Scientist: The target is thiol reductase thioredoxin from Salinigranum.

Target sequence: MSVRLKDFYADWCGPCKQQDAILEDIVAEWGDDLELEKVDVDEKQDVANEYQVRSLPTLVVENEEGVVDRFVGVTQREDIEAALSEASA

Starting minibinder sequence: SELRRMVEELIEYLEAQAEAGDVDVERVASKMRDVFSYAPGDLLLFLVLGNLADWLQIRKRDGASVEELKEQVREIIAKLKELLQ

Computed backbone of the complex, before any changes:
Amino acid sequence: MSVRLKDFYADWCGPCKQQDAILEDIVAEWGDDLELEKVDVDEKQDVANEYQVRSLPTLVVENEEGVVDRFVGVTQREDIEAALSEASA
Amino acid sequence: SELRRMVEELIEYLEAQAEAGDVDVERVASKMRDVFSYAPGDLLLFLVLGNLADWLQIRKRDGASVEELKEQVREIIAKLKELLQ
């Protein structure tokens, strides 16, 4: 099952930079098994509203069936990978 | 509108802080939060005011210099002015 990770961020969001570093490691390891979609809230406010994003960073894990998990605030690799594994099963 | 006026007044206050000898981070954050309580229908303004108030307080707690705090305040001013356009 294909897995998508939406990363809601903004250039003015300090904590988002920490989240980006964590995501780079995950993307490098998961490769083609993971689709990372970065959503800039300055440019895609309608998507942010659709997902009810009220704080940054926010991560949403999805598969073909819909949203599997969501995280608010800087989230560590272990928690993200657990959600990715669940979404891929 | 009342929200626009509140943001304009906030910008004036922030401009004075950027010119002052120090940044009163707690008062700045408080004024930003006062405005965002009136912004539920403007997602971007809500995110900017809330997240940047929190970030400023984190930067102060973590030992940012007065000059670093002033630069952060100037970035907040620039973003708020952009949103008013």
């Amino acid at each position: 099952m294909s897995v998508r990770l939406k990363d809601f961020y903004a250039d003015w969001c300090g904590p988002c930079k920490q989240q980006d570093a964590i995501l780079e490691d995950i993307v490098a390891e998961w490769g083609d098994d993971l689709e990372l979609e970065k959503v800039d809230v300055d440019e895609k406010q309608d998507v942010a509203n659709e997902y009810q994003v009220r704080s940054l960073p926010t991560l949403v894990v999805e598969n073909e069936e819909g949203v599997v998990d969501r995280f608010v605030g800087v989230t560590q690799r272990e928690d993200i990978e657990a959600a990715l594994s669940e979404a891929s099963a | 509108s009342e929200l626009r006026r509140m943001v304009e007044e906030l910008i004036e206050y922030l401009e004075a802080q950027a010119e002052a000898g120090d940044v009163d981070v707690e008062r700045v954050a408080s004024k930003m939060r006062d405005v965002f309580s009136y912004a539920p229908g403007d997602l971007l303004l809500f995110l900017v005011l809330g997240n940047l108030a929190d970030w400023l307080q984190i930067r102060k707690r973590d030992g940012a210099s007065v000059e670093e705090l002033k630069e952060q305040v100037r970035e907040i001013i620039a973003k708020l002015k952009e949103l008013l356009q």

Colleague: All structures and binding effects here are model predictions, so none should be taken as an experimental result.

Scientist: What happens with binder Leu47 to Asn?

Colleague: Predicted affinity is lower than for the starting design, our reference. Leu47, on the binder's third helix, sits against target Trp12, Val41, Arg54 and Ser55. The variant has no reliable docked position, so its contacts can't be read, but a small polar amide is probably a poor replacement for leucine's hydrophobic bulk.

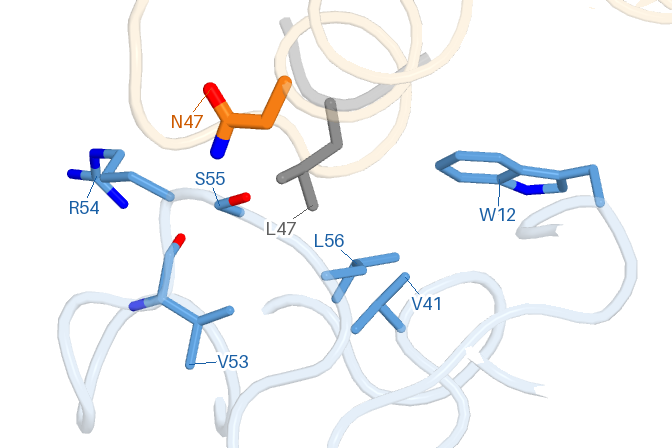
Leu47 to Asn laid onto the reference pose near target Trp12, Val41, Arg54 and Ser55, with the old side chain gray, the new one orange and target residues blue. Here and below, any dashes link polar atoms that lie close in one sampled model; the text counts only contacts that most of the models share.

Scientist: And Leu43 to Arg, a turn earlier on that helix?

Colleague: That variant is predicted to bind much more weakly. Binder Leu43 rests against target Ala48, Asn49 and Arg54, and with arginine the placement becomes uncertain. The substitution may both spoil the packing and bring like charges together.

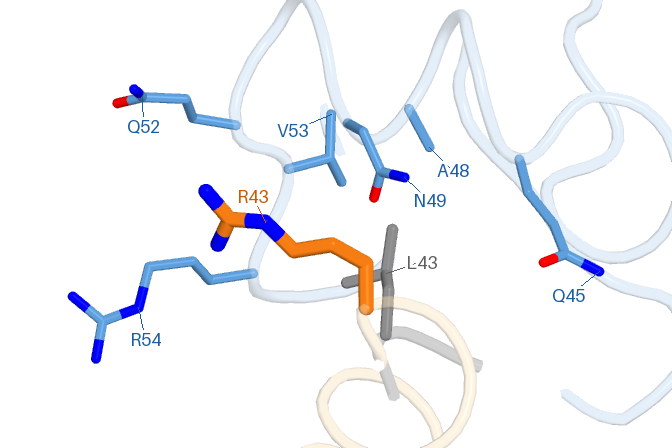
Leu43 to Arg, with target Ala48, Asn49 and Arg54.

Scientist: What about Leu43 to Phe?

Colleague: Predicted affinity is lower, and the docking is again unclear. Phenylalanine is still hydrophobic, so shape may matter too: a broad, rigid ring might not fit where leucine meets target Ala48 and Asn49.

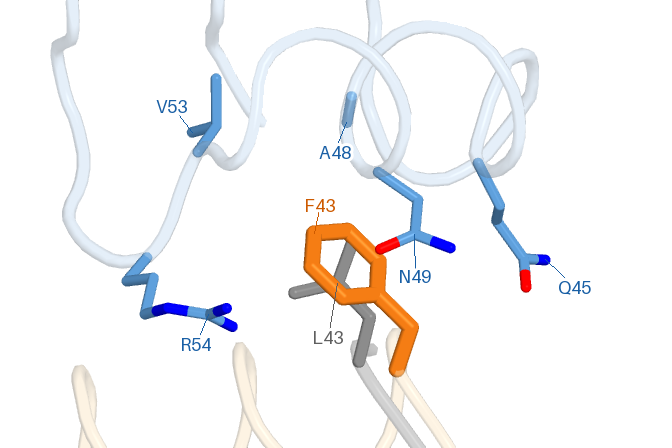
Leu43 to Phe beside target Ala48, Asn49 and Arg54.

Scientist: How does Val48 to Gln fare?

Colleague: It is predicted to bind far more weakly. Binder Val48, also on the third helix, touches target Trp12. No dependable arrangement emerges with glutamine, which suggests that this part of the tryptophan suits a compact nonpolar neighbor.

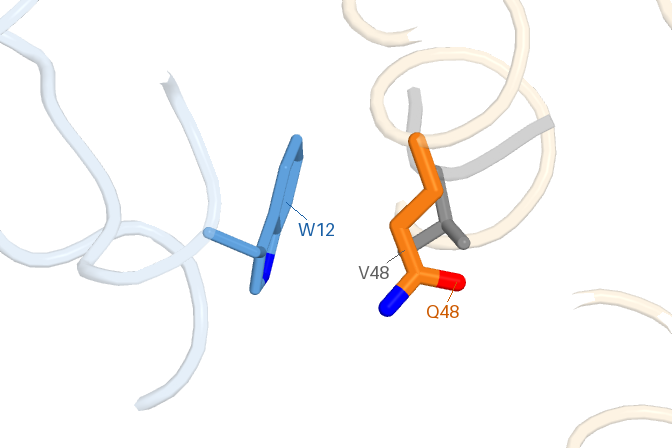
Val48 to Gln next to target Trp12.

Scientist: Suppose we change Leu43 to Lys.

Colleague: Predicted affinity is much lower, with no settled binding position. As with arginine, a positive side chain replaces the leucine that lay against target Arg54. Repulsion could explain why both cost more than phenylalanine.

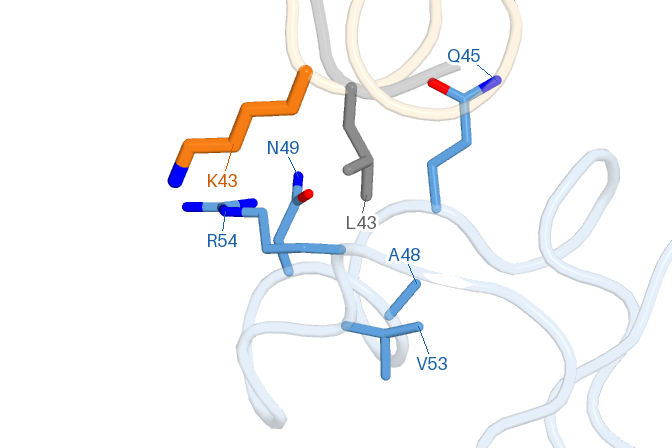
Leu43 to Lys, with target Ala48, Asn49 and Arg54.

Scientist: What about Asn51 to Phe together with Leu52 to Lys?

Colleague: The pair is predicted to bind much more weakly. On the third helix, Asn51 touches target Leu56 and hydrogen bonds to its backbone, while Leu52 leans on target Trp12. Phenylalanine's side chain cannot make that bond, and lysine brings a charge toward the ring. The variant's placement is uncertain, and I can't divide the loss between the substitutions.

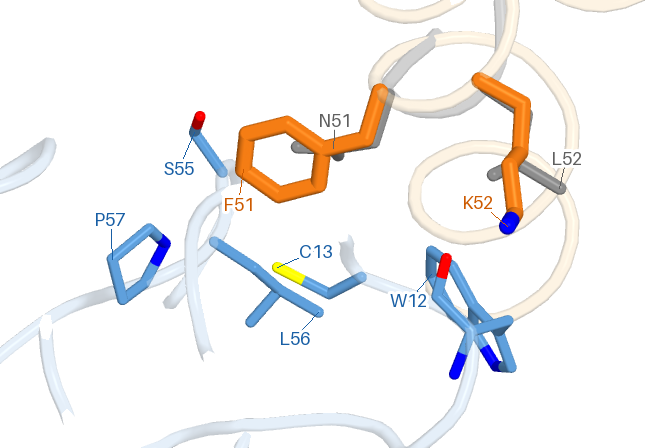
Asn51 to Phe and Leu52 to Lys laid onto the reference pose, near target Trp12 and Leu56.

Scientist: And Asn51 to Ser alone?

Colleague: Predicted affinity is lower, and there is no trustworthy model of the complex. Serine can form hydrogen bonds, but it is shorter than asparagine and may not reach the backbone of target Leu56.

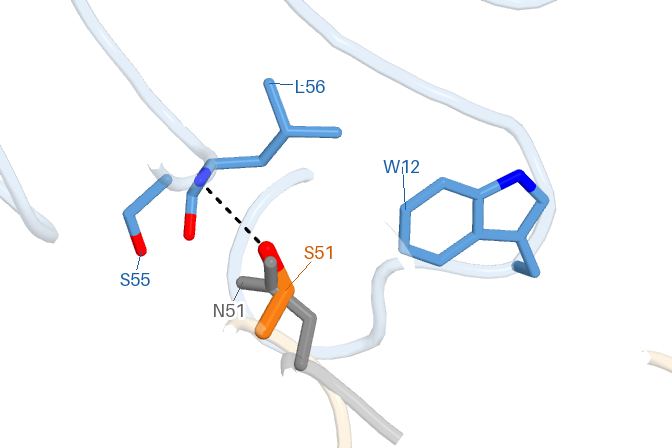
Asn51 to Ser beside target Trp12, Ser55 and Leu56.

Scientist: How about Leu47 to Glu with Leu52 to Met?

Colleague: Together they give a far lower predicted affinity. Both binder leucines touch target Trp12 in the reference, and the variant finds no clear way to dock. Burying glutamate near target Val41 could be costly despite the nearby Arg54, although the methionine may contribute too.

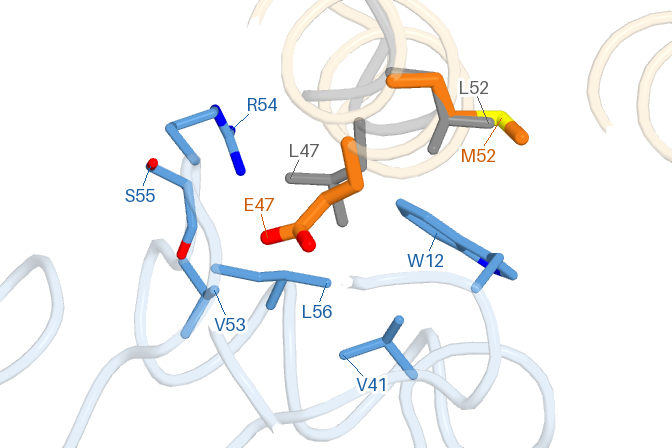
Leu47 to Glu and Leu52 to Met laid onto the reference pose, with target Trp12, Val41 and Arg54.

Scientist: On the fourth helix, what does Lys79 to Thr do?

Colleague: The variant is predicted to bind much more weakly. Binder Lys79 lies against target Trp12 and forms a salt bridge with target Asp42. Threonine has neither the length nor the charge for those roles, which plausibly explains why the docking becomes unreliable.

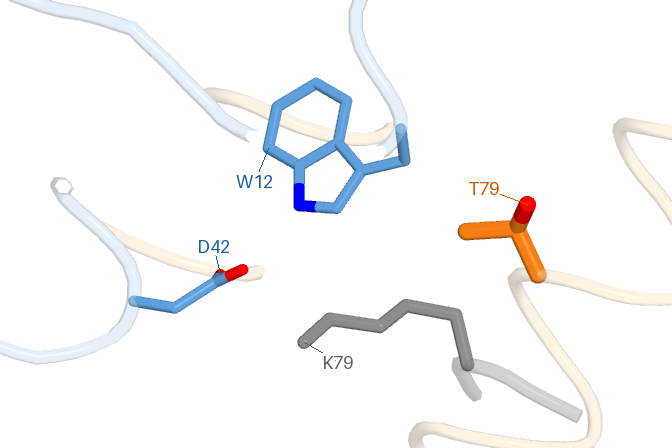
Lys79 to Thr, with target Trp12 and Asp42.

Scientist: What about Leu47 to Met?

Colleague: Predicted affinity is lower, and the binder's position is left in doubt. Methionine keeps the hydrophobic character but is unbranched and more flexible. The space between target Trp12, Val41, Arg54 and Ser55 seems to prefer leucine's shape.

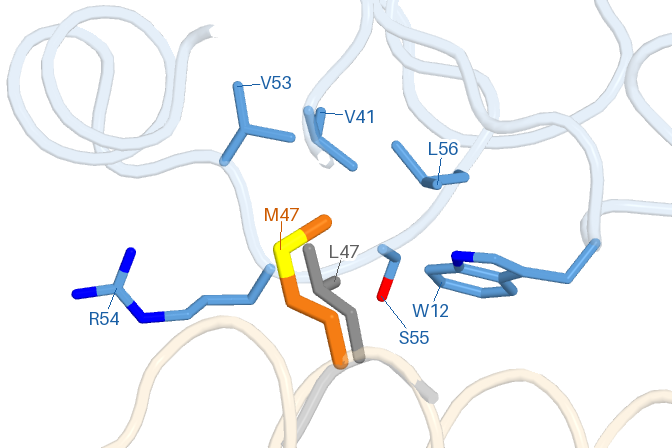
Leu47 to Met among target Trp12, Val41, Arg54 and Ser55.

Scientist: And Leu44 to Met?

Colleague: This one is predicted to bind more weakly. Binder Leu44, early in the third helix, sits against target Asp42 and Gln45; even polar residues offer carbon atoms to pack against. Methionine may cover them less neatly, but without a credible docked structure that remains a guess.

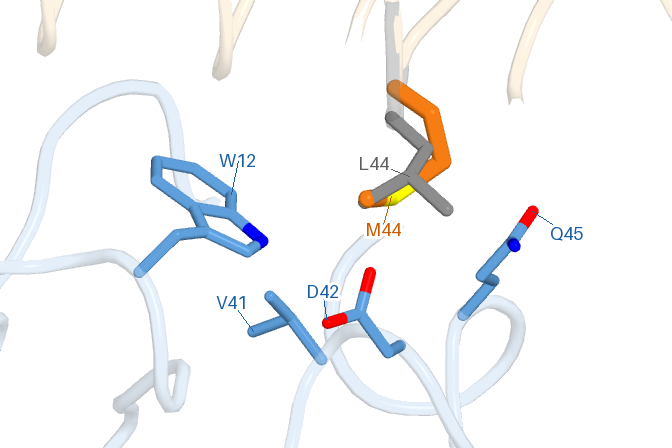
Leu44 to Met near target Asp42 and Gln45.

Scientist: What comes of Leu43 to Val?

Colleague: A lower predicted affinity, with an uncertain placement. Valine may be too short to span target Ala48, Asn49 and Arg54, and it favors helices less than leucine does. Both a larger and a smaller hydrophobic residue thus fall behind leucine here.

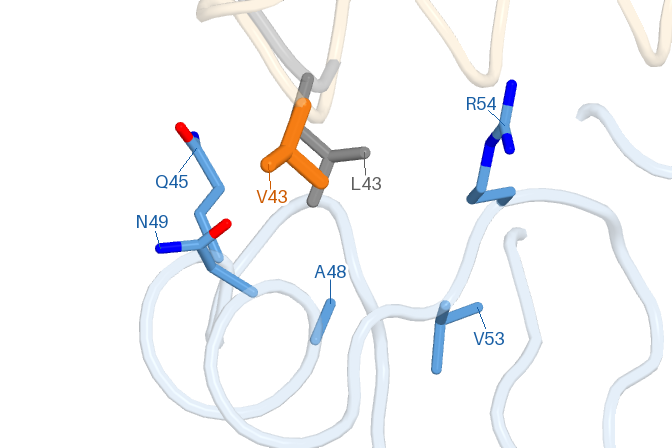
Leu43 to Val, with target Ala48, Asn49 and Arg54.

Scientist: How does Glu15 to Lys with Pro40 to Ser compare?

Colleague: Predicted affinity is higher, so this variant becomes the reference. Binder position 15 is on the first helix and position 40 is in the loop before the third. Neither touches the target consistently, before or after, so contacts don't explain the gain. Overall charge or loop flexibility might, but neither substitution can be credited alone.

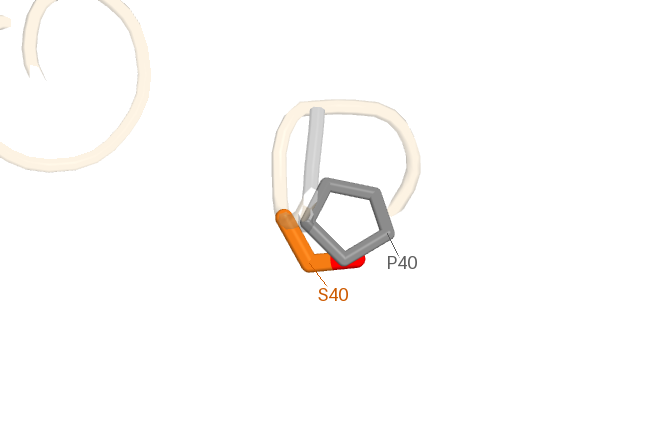
Pro40 to Ser, with no target residue close enough to be drawn.

Scientist: From there, what about Leu47 to Lys?

Colleague: It is predicted to bind far more weakly than the new reference, and no firm pose emerges. Lysine would put a charge where leucine packs between target Trp12 and Val41, and close to the target's positive Arg54. Both effects are probably unfavorable.

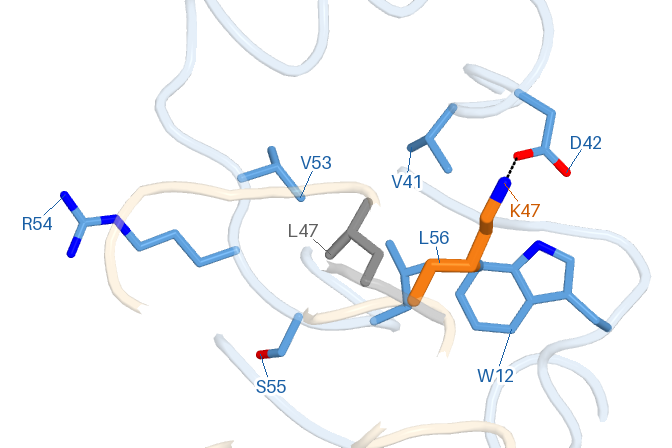
Leu47 to Lys among target Trp12, Val41, Arg54 and Ser55.

Scientist: And Asn51 to Leu with Leu52 to Ile?

Colleague: Predicted affinity is much lower. In this reference both binder residues touch target Trp12, and Asn51 still bonds to the backbone of target Leu56. Leucine is about asparagine's size but cannot hydrogen bond through its side chain. That may be why the docking is unresolved, though isoleucine's different branching could also matter.

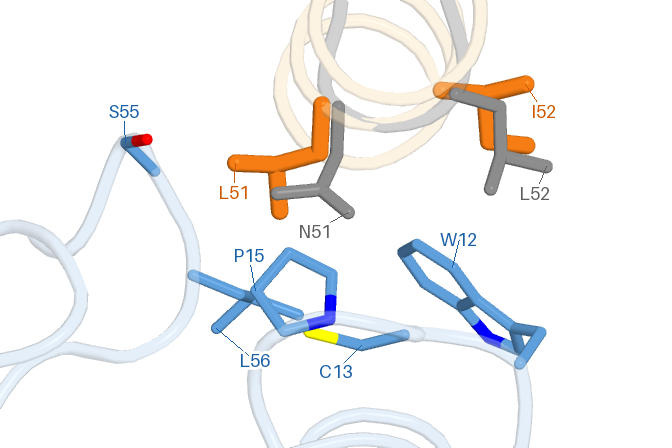
Asn51 to Leu and Leu52 to Ile laid onto the reference pose, near target Trp12 and Leu56.

Scientist: What does Leu52 to Gln do?

Colleague: The variant is predicted to bind much more tightly and becomes the reference. Leucine only packed against target Trp12; glutamine keeps that contact and adds a hydrogen bond to the tryptophan's backbone. Meanwhile, binder Asn51 picks up target Cys13, and binder Leu47 loses touch with Trp12. The gain probably comes from a side chain that can lie along the tryptophan and also satisfy a backbone polar group.

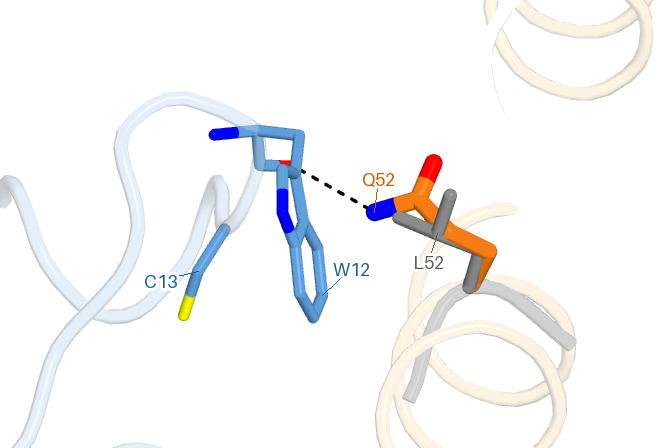
Leu52 to Gln beside target Trp12 and Cys13.

Scientist: How about Phe46 to Met?

Colleague: Predicted affinity is lower. Binder Phe46, on the third helix, lies against target Arg54, whereas methionine keeps no lasting hold on the target. Binder Leu47 also regains target Trp12 but loses the contact it has in the reference with target Leu56. An aromatic face suits arginine's flat, charged group, which may be what methionine lacks.

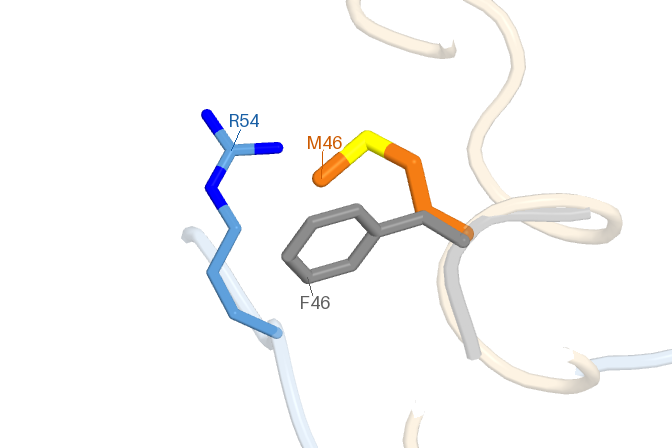
Phe46 to Met next to target Arg54.

Scientist: And Leu47 to His combined with Asn51 to Leu?

Colleague: That combination is predicted to bind far more weakly, with no convincing placement. Leu47 was nestled against target Val41, Arg54, Ser55 and Leu56, where a polar ring may fit poorly. Asn51 touched target Trp12 and Cys13 and bonded to the Leu56 backbone, a bond leucine's side chain cannot supply. Either substitution, or both, could be responsible.

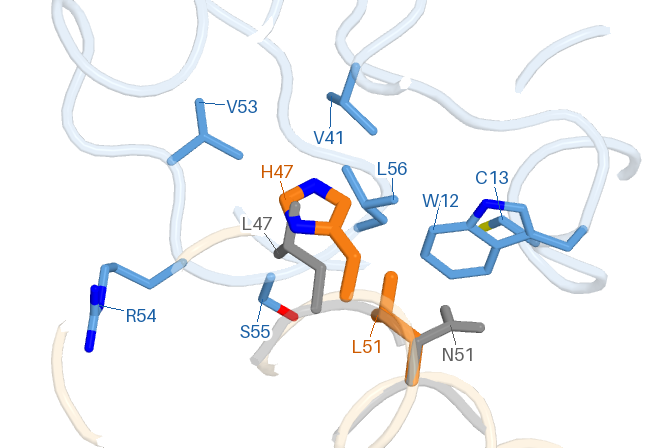
Leu47 to His and Asn51 to Leu laid onto the reference pose, with target Trp12, Cys13, Val41 and Leu56.

Scientist: What about Phe36 to His?

Colleague: Predicted affinity is higher, and the substitution is kept. Binder position 36, on the second helix, makes no persistent target contact as either residue, so the contacts leave this gain unexplained.

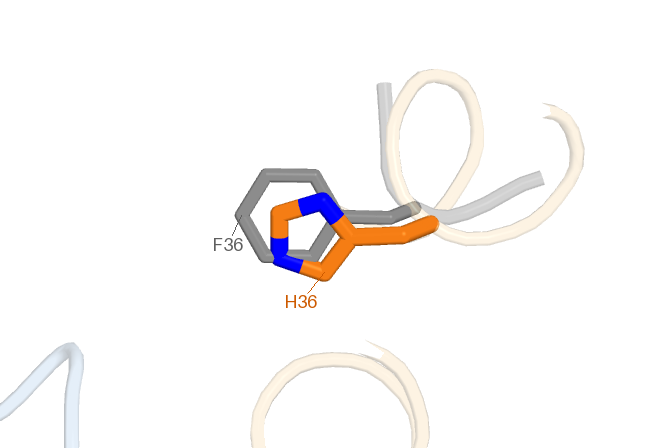
Phe36 to His, with no target residue near enough to be shown.

Scientist: Which design comes out best overall?

Colleague: That latest variant, which carries Glu15 to Lys, Phe36 to His, Pro40 to Ser and Leu52 to Gln. It is predicted to bind much more tightly than the starting design, and its interface is modelled with confidence. In this complex, binder Leu47 touches both Trp12 and Leu56 of the target. The backbone of binder Ser40 also hydrogen bonds to target Arg54, a contact not seen when the serine first comes in.

Final sequence: SELRRMVEELIEYLKAQAEAGDVDVERVASKMRDVHSYASGDLLLFLVLGNQADWLQIRKRDGASVEELKEQVREIIAKLKELLQ

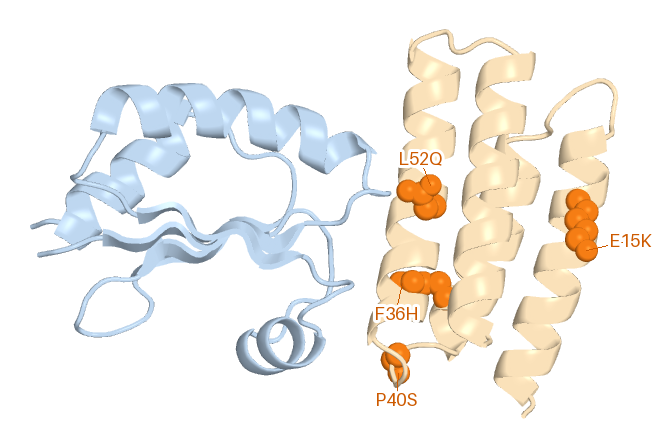
The whole final complex, with the target pale blue, the binder pale orange and the side chains that differ from the start as orange spheres.

Scientist: So what does this target want from a binder?

Colleague: The predictions favor a helix that presents well-fitted nonpolar side chains around the target's Trp12 and the stretch from Arg54 to Leu56. On the binder, that means leucine at 47 in the center, leucines at 43 and 44 against target Ala48 and Gln45 respectively, a compact Val48 on target Trp12, and an aromatic Phe46 on target Arg54. Binder Trp55 covers target Gly14 and Pro15, though no variant tests it.

They also favor polar groups that reach a specific partner: binder Asn51 to the backbone of target Leu56, Gln52 to the backbone of target Trp12, and Lys79 to target Asp42. They argue against positive charge at binder positions 43 and 47, glutamine at 48, and shorter side chains at 51 or 79. Even swapping the leucine at 43, 44 or 47 for the other hydrophobic residues tried lowers predicted affinity, so shape appears to matter alongside hydrophobicity.